# Nanobody substitutions against a Chloropicon F5/8 type C domain

The target is an F5/8 type C domain-containing protein from Chloropicon.

Target sequence: MTDYADQSRGTYVSMATCCDDRHPPESVIDGNPKTFWSTTGLFPQEIVLTLKDQTRISRVNFSSTGVQKLVVSRARDLQPLEFEKLYDTNLSQITGQMQQENKVISFEAKHIKFTIQSGWDNFAAVHKISLQ

Starting nanobody, numbered sequentially along the chain: EVQLQASGGGLVQAGGSLRLSCAASRSISGIFVEGWYRQAPGKQRELVASIYIRGLTEYPDSVKGRFAISRDNAENTVYLQMNSLKPEDTAVYYCNTETLLDREFWGQGTQVTVSS

Computed backbone of the complex, before any changes:
């Protein structure tokens, strides 16, 4: 029910390895279905979401196009540079269809990092990230 | 190279229906939004339906409830179902596809004429 990644709850993008003014990384948490973050360089590409407070998360949703391998990591409030891998997953690509990854997983985090390690094309787009 | 082919226009009496089709010659990678536009003589081109990759559809008030956009991924085709047509709907209708790489493709227009 609650989406802790929503920008309206104080979550912000604290780091992204690429940025295009037309498709900025904040698109993944702005609640706008017409926006997306687009990669602008070679893989891997990463984005870090920083929550208002350290929070227990029980589900990660990742909506994208063109992502092949995704790694998700977290850091806690007191060790903000110590990212620990939570899981990785391989996403299928079907032309004309958006990718949806829904992972049930429980962890505490202040920062969550999404690493696009590879893509099906020379770019990828991330449409939305949600944390429940 | 991808080519868009719009079809399905014609002459129809007020209250009638038409279904427009916009077929792509090949699959388009990274479709972000597809739309239908229309332009009547002496008027600016206006959007009448859009469908986004996340499933959002949008319509202006002038056609809301009467027009429906849909996509058939297997056929690489976008449809515009037009119901309860009015003489004011008379126009040349164009389809458009915009990709996640900001590339835009336009179809040729198809004439829709609604007689009173």
């Amino acid at each position: 029910m609650t989406d802790y990644a929503d920008q309206s709850r104080g979550t912000y993008v604290s780091m992204a390895t690429c940025c295009d003014d037309r498709h900025p990384p904040e698109s993944v948490i702005d609640g706008n279905p017409k926006t997306f973050w687009s990669t602008t360089g070679l893989f891997p590409q990463e984005i870090v979401l920083t929550l208002k407070d350290q929070t227990r998360i029980s589900r990660v949703n990742f909506s994208s196009t063109g992502v092949q391998k995704l790694v998700v990591s977290r850091a806690r409030d007191l060790q903000p540079l110590e990212f620990e891998k939570l899981y990785d997953t391989n996403l299928s690509q079907i032309t004309g269809q958006m990718q949806q990854e829904n992972k049930v997983i429980s962890f505490e985090a202040k920062h969550i990092k999404f690493t696009i390690q590879s893509g099906w094309d020379n770019f990828a787009a991330v449409h939305k990230i949600s944390l429940q | 190279e991808v080519q868009l082919q719009a079809s399905g226009g014609g002459l129809v009496q007020a209250g009638g229906s038409l279904r427009l089709s916009c077929a792509a010659s090949r699959s388009i990678s990274g479709i972000f939004v597809e739309g239908w536009y229309r332009q009547a003589p002496g008027k600016q081109r206006e959007l009448v339906a859009s469908i986004y990759i996340r499933g959002l559809t949008e319509y202006p008030d002038s056609v809301k409830g009467r027009f429906a956009i849909s996509r058939d991924n297997a056929e690489n085709t976008v449809y515009l179902q037009m119901n309860s047509l009015k003489p004011e709907d008379t126009a040349v209708y164009y389809c458009n596809t915009e990709t996640l790489l900001d590339r835009e493709f336009w179809g040729q227009g198809t004439q829709v004429t609604v007689s009173s």

All structures and binding effects here are computational predictions, with no experimental measurements behind them.

## Mutant 1

Q: What happens on changing the binder's isoleucine 28 to leucine, tyrosine 52 to valine and isoleucine 53 to tyrosine? Ile28 has no steady contact, Tyr52 lies against the target's Lys34, and Ile53 meets its Met98 and His127.

A: The mutant ranks far worse than the parent, meaning the best design so far. No reliable binding arrangement emerges, and the substitutions cannot be judged separately.

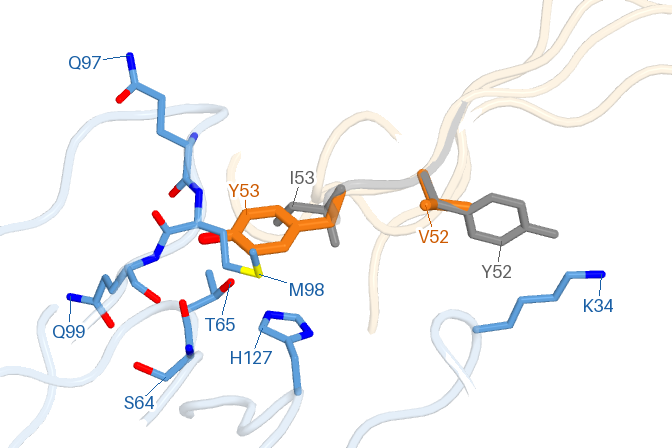
Tyrosine 52 to valine and isoleucine 53 to tyrosine, laid onto the parent's pose near Lys34, Met98 and His127, with old side chains gray, new ones orange and target residues blue. Throughout, dashed lines are the polar contacts of just the one model drawn; the text follows the consensus of the predictions, so the two can differ.

## Mutant 2

Q: Leu100 in the binder's CDR3 loop nestles against the target's Phe36, Thr65, Phe123, Ala125 and His127. What does leucine 100 to serine do?

A: The modelled interaction gets much weaker. Ser100 keeps Phe36 and hydrogen-bonds to Thr65, but loses the rest. A small polar group probably cannot fill this largely nonpolar patch.

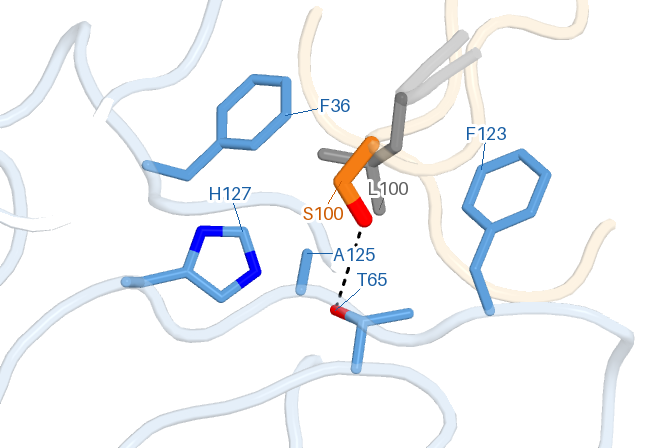
Leucine 100 to serine, with the target's Phe36, Thr65, Phe123, Ala125 and His127.

## Mutant 3

Q: How do serine 27 to leucine, isoleucine 53 to tryptophan and leucine 100 to methionine fare together? Ser27 grazes the target's Thr95, Ile53 meets its Met98 and His127, and Leu100 fills the patch around its Phe36.

A: Predicted affinity decreases sharply, and the binder cannot be placed with confidence. Like mutant 1, this one puts a bulky ring at 53, so crowding is possible, but neither isolates that change.

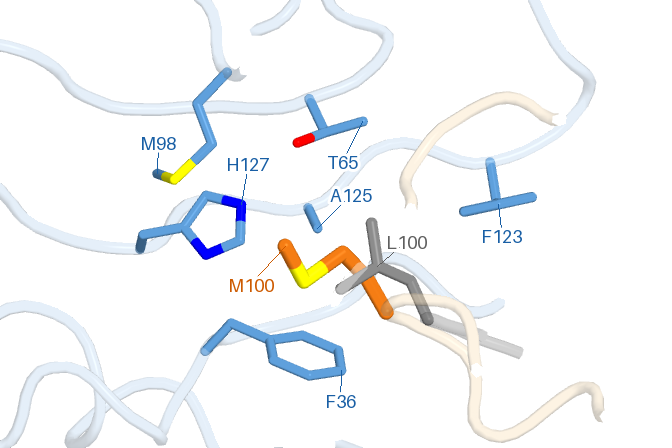
Leucine 100 to methionine, with target residues including Phe36, Met98 and Phe123.

## Mutant 4

Q: What about leucine 100 to alanine, a small nonpolar side chain in place of the one spanning the target's Phe36, Thr65, Phe123, Ala125 and His127?

A: It ranks worse. Ala100 retains only Phe36 and adds a backbone hydrogen bond to the target's Ser38. The penalty is milder than with serine, suggesting that both size and nonpolar character matter here.

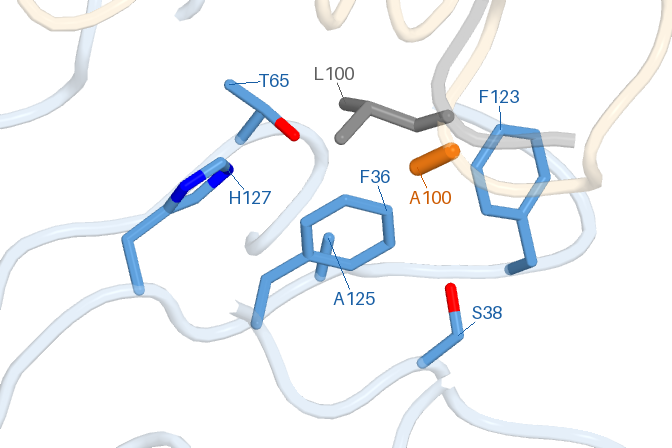
Leucine 100 to alanine, with target residues including Phe36, Ser38 and Phe123.

## Mutant 5

Q: Leu56 in CDR2 rests on the target's Pro33 and Lys34. What is the effect of leucine 56 to phenylalanine?

A: Predicted affinity is essentially unchanged, and the parent stays. Phe56 touches the same residues, so the larger ring seems to fit without adding anything useful.

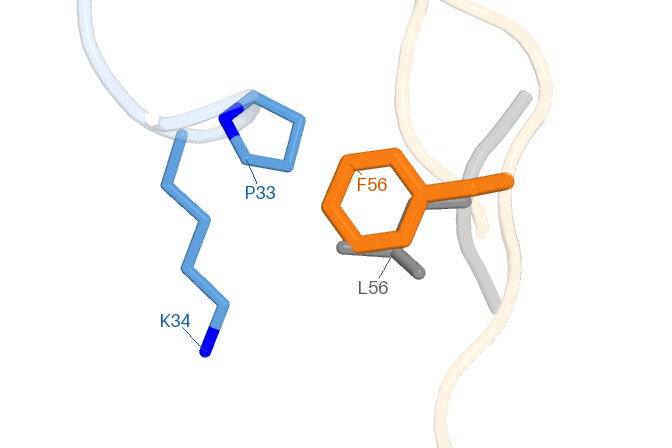
Leucine 56 to phenylalanine, beside the target's Pro33 and Lys34.

## Mutant 6

Q: Arg54 in CDR2 contacts the target's Pro33, Met98, His127 and Lys128, with its positive charge near that of Lys128. What follows from arginine 54 to methionine?

A: The modelled interaction gets stronger, and this mutant becomes the parent. Met54 touches only Met98 here, while the binder's Ile53 trades the target's His127 for Gly96 and Gln97. The gain probably comes from removing charge repulsion while keeping a long, flexible side chain.

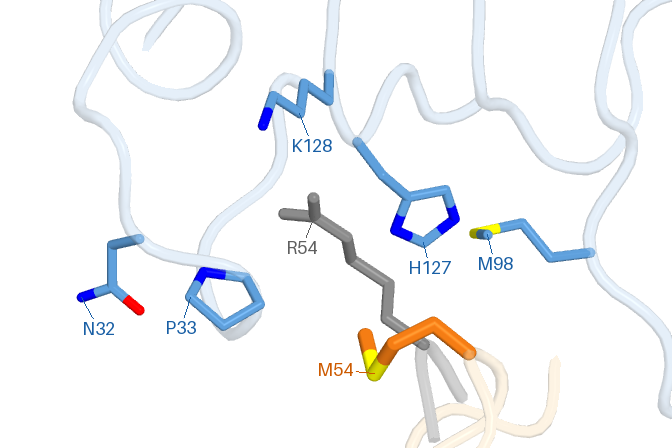
Arginine 54 to methionine, with target residues including Pro33, Met98, His127 and Lys128.

## Mutant 7

Q: Asp102 in CDR3 forms a salt bridge with the target's Arg22 and a hydrogen bond with its His23. How does aspartate 102 to isoleucine fare?

A: Predicted affinity decreases steeply. Ile102 merely brushes His23. A hydrocarbon side chain can make neither polar interaction, which likely explains the loss.

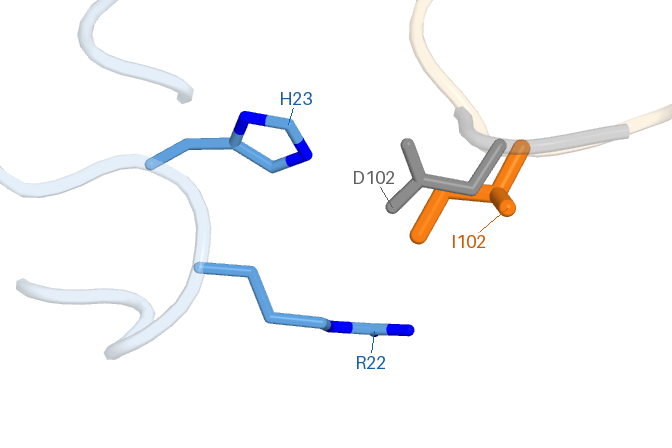
Aspartate 102 to isoleucine, beside the target's Arg22 and His23.

## Mutant 8

Q: What comes of arginine 26 to phenylalanine, isoleucine 28 to histidine and serine 29 to glycine, all in CDR1? Arg26 has no steady partner, Ile28 grazes the target's Thr95, and Ser29 hydrogen-bonds to its Asp121.

A: The mutant ranks better, and all three substitutions carry forward. None of the new residues holds a steady contact here, though the binder's Met54 now also reaches the target's Pro33, His127 and Lys128. The loop may seat the binder differently, but the contacts single out no substitution.

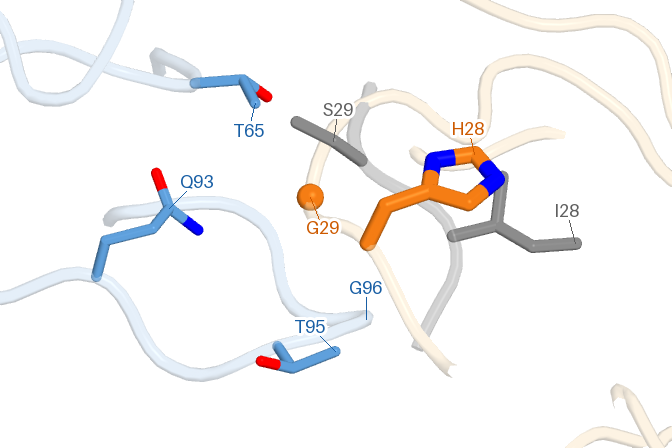
Isoleucine 28 to histidine and serine 29 to glycine, with the old binder laid onto the new pose near the target's Thr65, Gln93, Thr95 and Gly96.

## Mutant 9

Q: The binder's Ser27 has no lasting contact with the target. Does serine 27 to threonine matter?

A: The ranking is about the same, so serine stays. Thr27 also finds no partner, as might be expected of a modest change away from the contact surface.

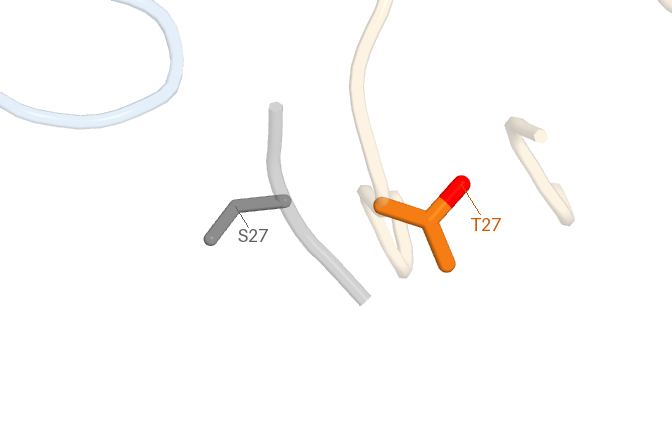
Serine 27 to threonine, with the old binder laid onto the new pose and no target residue near enough to draw.

## Mutant 10

Q: Phe32 in CDR1 sits against the target's Lys34 and Phe36. What does phenylalanine 32 to histidine bring?

A: Predicted affinity increases, making this the new parent. His32 still rests on Phe36 and now hydrogen-bonds to the backbone of Lys34, while the binder's Ile31 picks up the target's Gly96. Histidine likely helps by combining a flat ring with a polar atom that phenylalanine lacks.

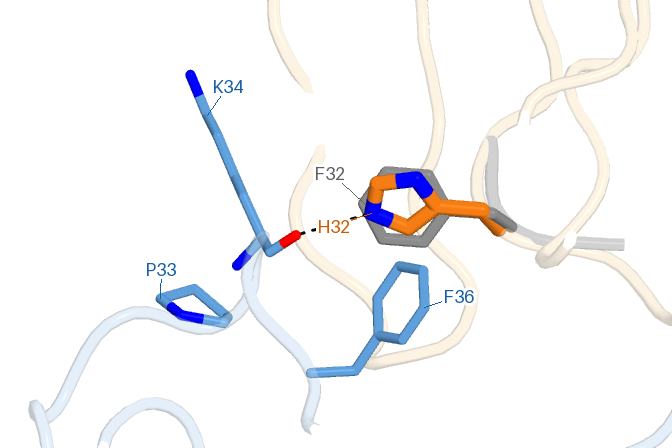
Phenylalanine 32 to histidine, with the target's Pro33, Lys34 and Phe36.

## Mutant 11

Q: Tyr52 in CDR2 lies along the target's positively charged Lys34. How does the binder respond to tyrosine 52 to aspartate?

A: The modelled interaction gets far weaker. Asp52 makes no steady contact, despite its opposite charge. CDR1 also loses links present in the parent: Phe26 to the target's Thr95, His28 to its Asp121 and Ile31 to its Gly96. A short acid apparently cannot replace a broad ring against the lysine.

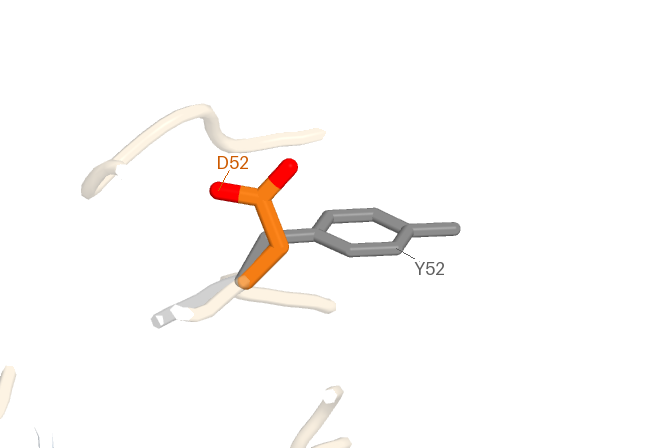
Tyrosine 52 to aspartate, with the old binder laid onto the new pose and no target residue within drawing range.

## Mutant 12

Q: What if phenylalanine 26 to arginine, histidine 32 to phenylalanine and methionine 54 to arginine restore three starting residues? On the target, Phe26 touches Thr95 and Gly96, His32 engages Lys34 and Phe36, and Met54 meets Pro33, Met98, His127 and Lys128.

A: This combination ranks worse. Arg26 has no steady partner, and Phe32 lacks the backbone hydrogen bond. Arg54 gains one to the target's Asn32 but again brings positive charge near Lys128. Any of these substitutions could contribute.

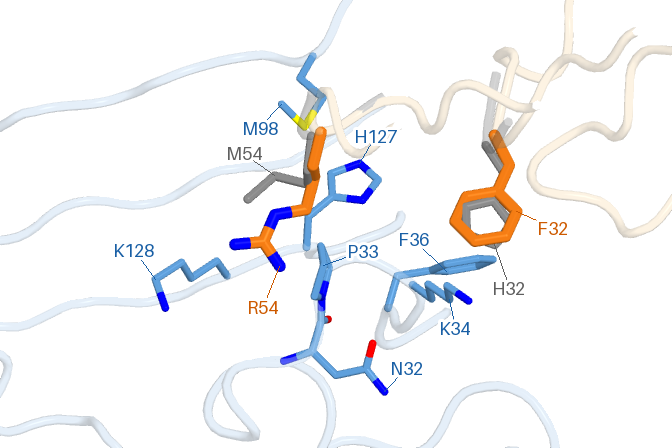
Histidine 32 to phenylalanine and methionine 54 to arginine, with target residues including Asn32, Lys34, Phe36 and Lys128.

## Mutant 13

Q: The binder's Ile53 leans on the target's Met98. What happens with isoleucine 53 to valine?

A: Predicted affinity holds about level, and isoleucine is kept. Val53 still reaches Met98, so a slightly shorter branched side chain appears sufficient.

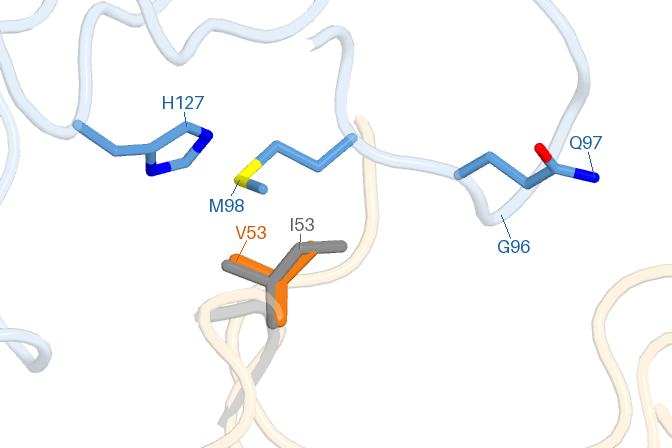
Isoleucine 53 to valine, near the target's Gly96, Gln97, Met98 and His127.

## Mutant 14

Q: Ile31 in CDR1 touches the target's Gly96. What is the result of isoleucine 31 to valine?

A: The mutant ranks alongside the parent and is not adopted. Val31 loses Gly96, and the hydrogen bond from the binder's His28 to the target's Asp121 also disappears. Neither contact seems to count for much.

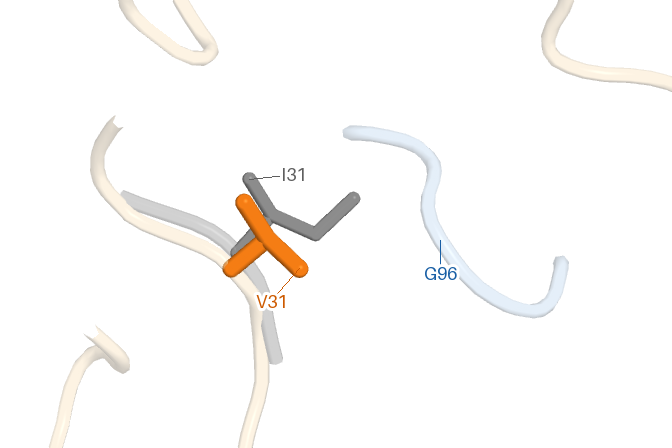
Isoleucine 31 to valine, beside the target's Gly96.

## Mutant 15

Q: How do glycine 29 to leucine, tyrosine 52 to glutamine and methionine 54 to histidine act together? Gly29 skims the target's Asp121 and Phe123, Tyr52 rests on its Lys34, and Met54 spans its Pro33, Met98, His127 and Lys128.

A: There is a large decrease in predicted affinity. Leu29 only brushes Phe123, Gln52 still touches Lys34, and His54 keeps Pro33 and Met98 but loses His127 and Lys128. This mutant alone cannot show which change is responsible.

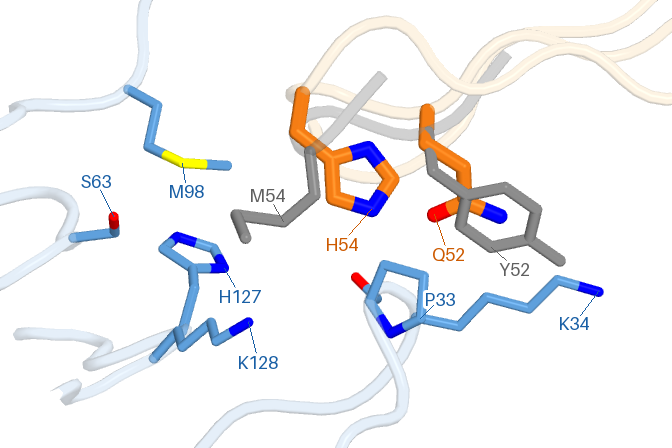
Tyrosine 52 to glutamine and methionine 54 to histidine, with target residues including Lys34, Met98, His127 and Lys128.

## Mutant 16

Q: What does methionine 54 to arginine do by itself, given that Met54 contacts the target's Pro33, Met98, His127 and Lys128?

A: The modelled interaction gets weaker. Arg54 keeps those contacts and even hydrogen-bonds to the backbone of the target's Asn32, yet its charge again sits near Lys128. Mirroring mutant 6, this suggests that repulsion outweighs the added bond, and it could account for much of mutant 12's loss.

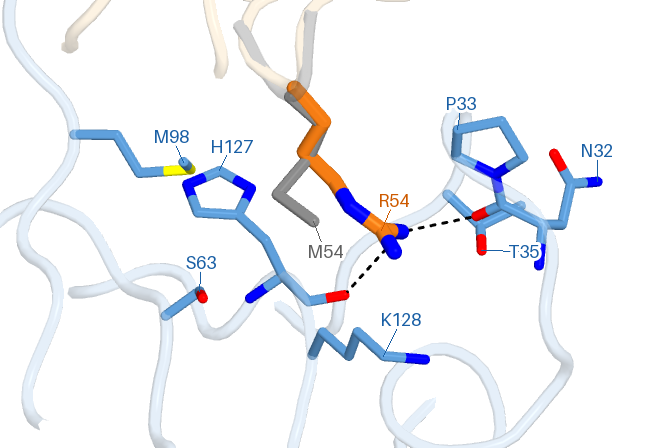
Methionine 54 to arginine, with target residues including Asn32, Pro33, Met98 and Lys128.

## Mutant 17

Q: And tyrosine 52 to glutamine alone, replacing the ring that lies on the target's Lys34?

A: It ranks far worse, enough to account for mutant 15. Gln52 still touches Lys34, so contact alone does not explain the difference. Taken with the aspartate result, it suggests the aromatic ring matters, perhaps by covering the lysine's hydrocarbon stem or attracting its charge.

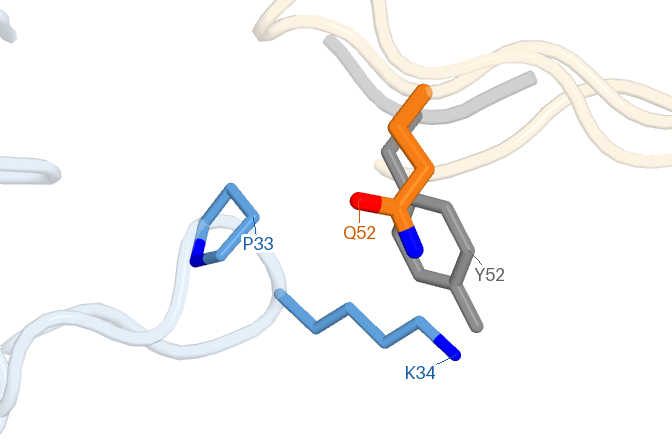
Tyrosine 52 to glutamine, beside the target's Pro33 and Lys34.

## Mutant 18

Q: The binder's Gly29 lightly touches the target's Asp121 and Phe123. What does glycine 29 to serine change?

A: The modelled interaction stays much the same, and glycine remains. Ser29 only grazes Asp121, and the binder's His28 loses its hydrogen bond to that residue. Glycine therefore seems unlikely to be the main source of mutant 8's gain.

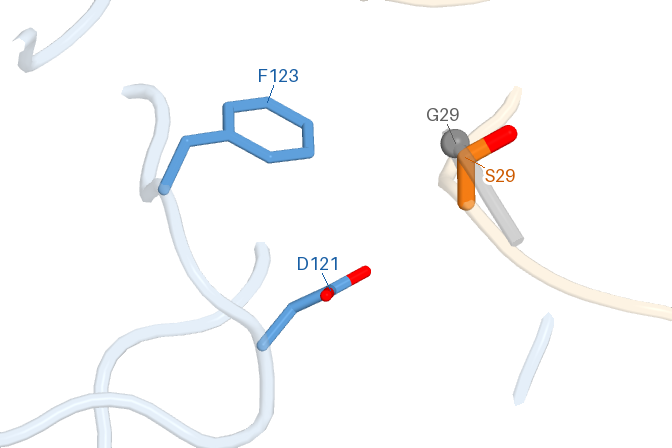
Glycine 29 to serine, near the target's Asp121 and Phe123.

## The resulting design

The best design overall is mutant 10, which ranks far better than the start and has a confidently predicted interface. It carries arginine 26 to phenylalanine, isoleucine 28 to histidine, serine 29 to glycine, phenylalanine 32 to histidine and arginine 54 to methionine.

Final sequence: EVQLQASGGGLVQAGGSLRLSCAASFSHGGIHVEGWYRQAPGKQRELVASIYIMGLTEYPDSVKGRFAISRDNAENTVYLQMNSLKPEDTAVYYCNTETLLDREFWGQGTQVTVSS

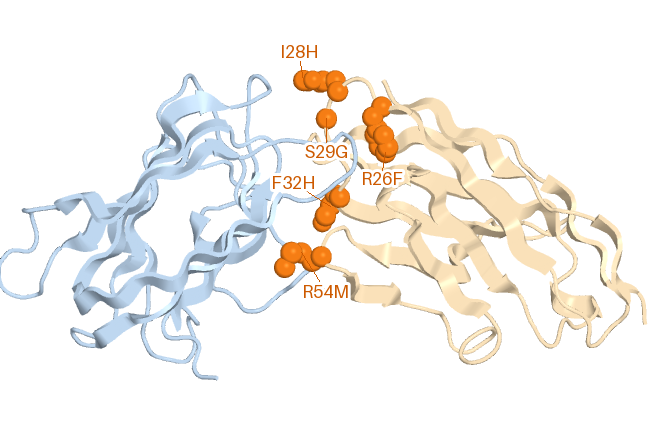
The whole final complex, with the target pale blue, the binder pale orange and side chains that differ from the start as orange spheres.

## What this target wants from a binder

The predictions favor keeping three binder anchors: a sizeable nonpolar Leu100 on the target's patch around Phe36 and Phe123, an acidic Asp102 facing its Arg22 and His23, and an aromatic Tyr52 on its Lys34. They also favor uncharged methionine at 54, near the target's Lys128, and histidine at 32, which pairs ring packing with a backbone hydrogen bond.

The binder's Glu58 forms a salt bridge to the target's Lys34, Leu101 rests on its Phe123, and framework residues Arg71 and Asn73 hydrogen-bond to its Gly96 and Gln97, though none of these is tested. Phe26 and His28 improve the ranking only as part of a group. Conservative changes at 27, 29, 31, 53 and 56 make little difference.

The predictions argue against small side chains at 100, a nonpolar one at 102, aspartate or glutamine at 52, and positive charge at 54. Bulky rings at 53 remain suspect, although they appear only alongside other substitutions.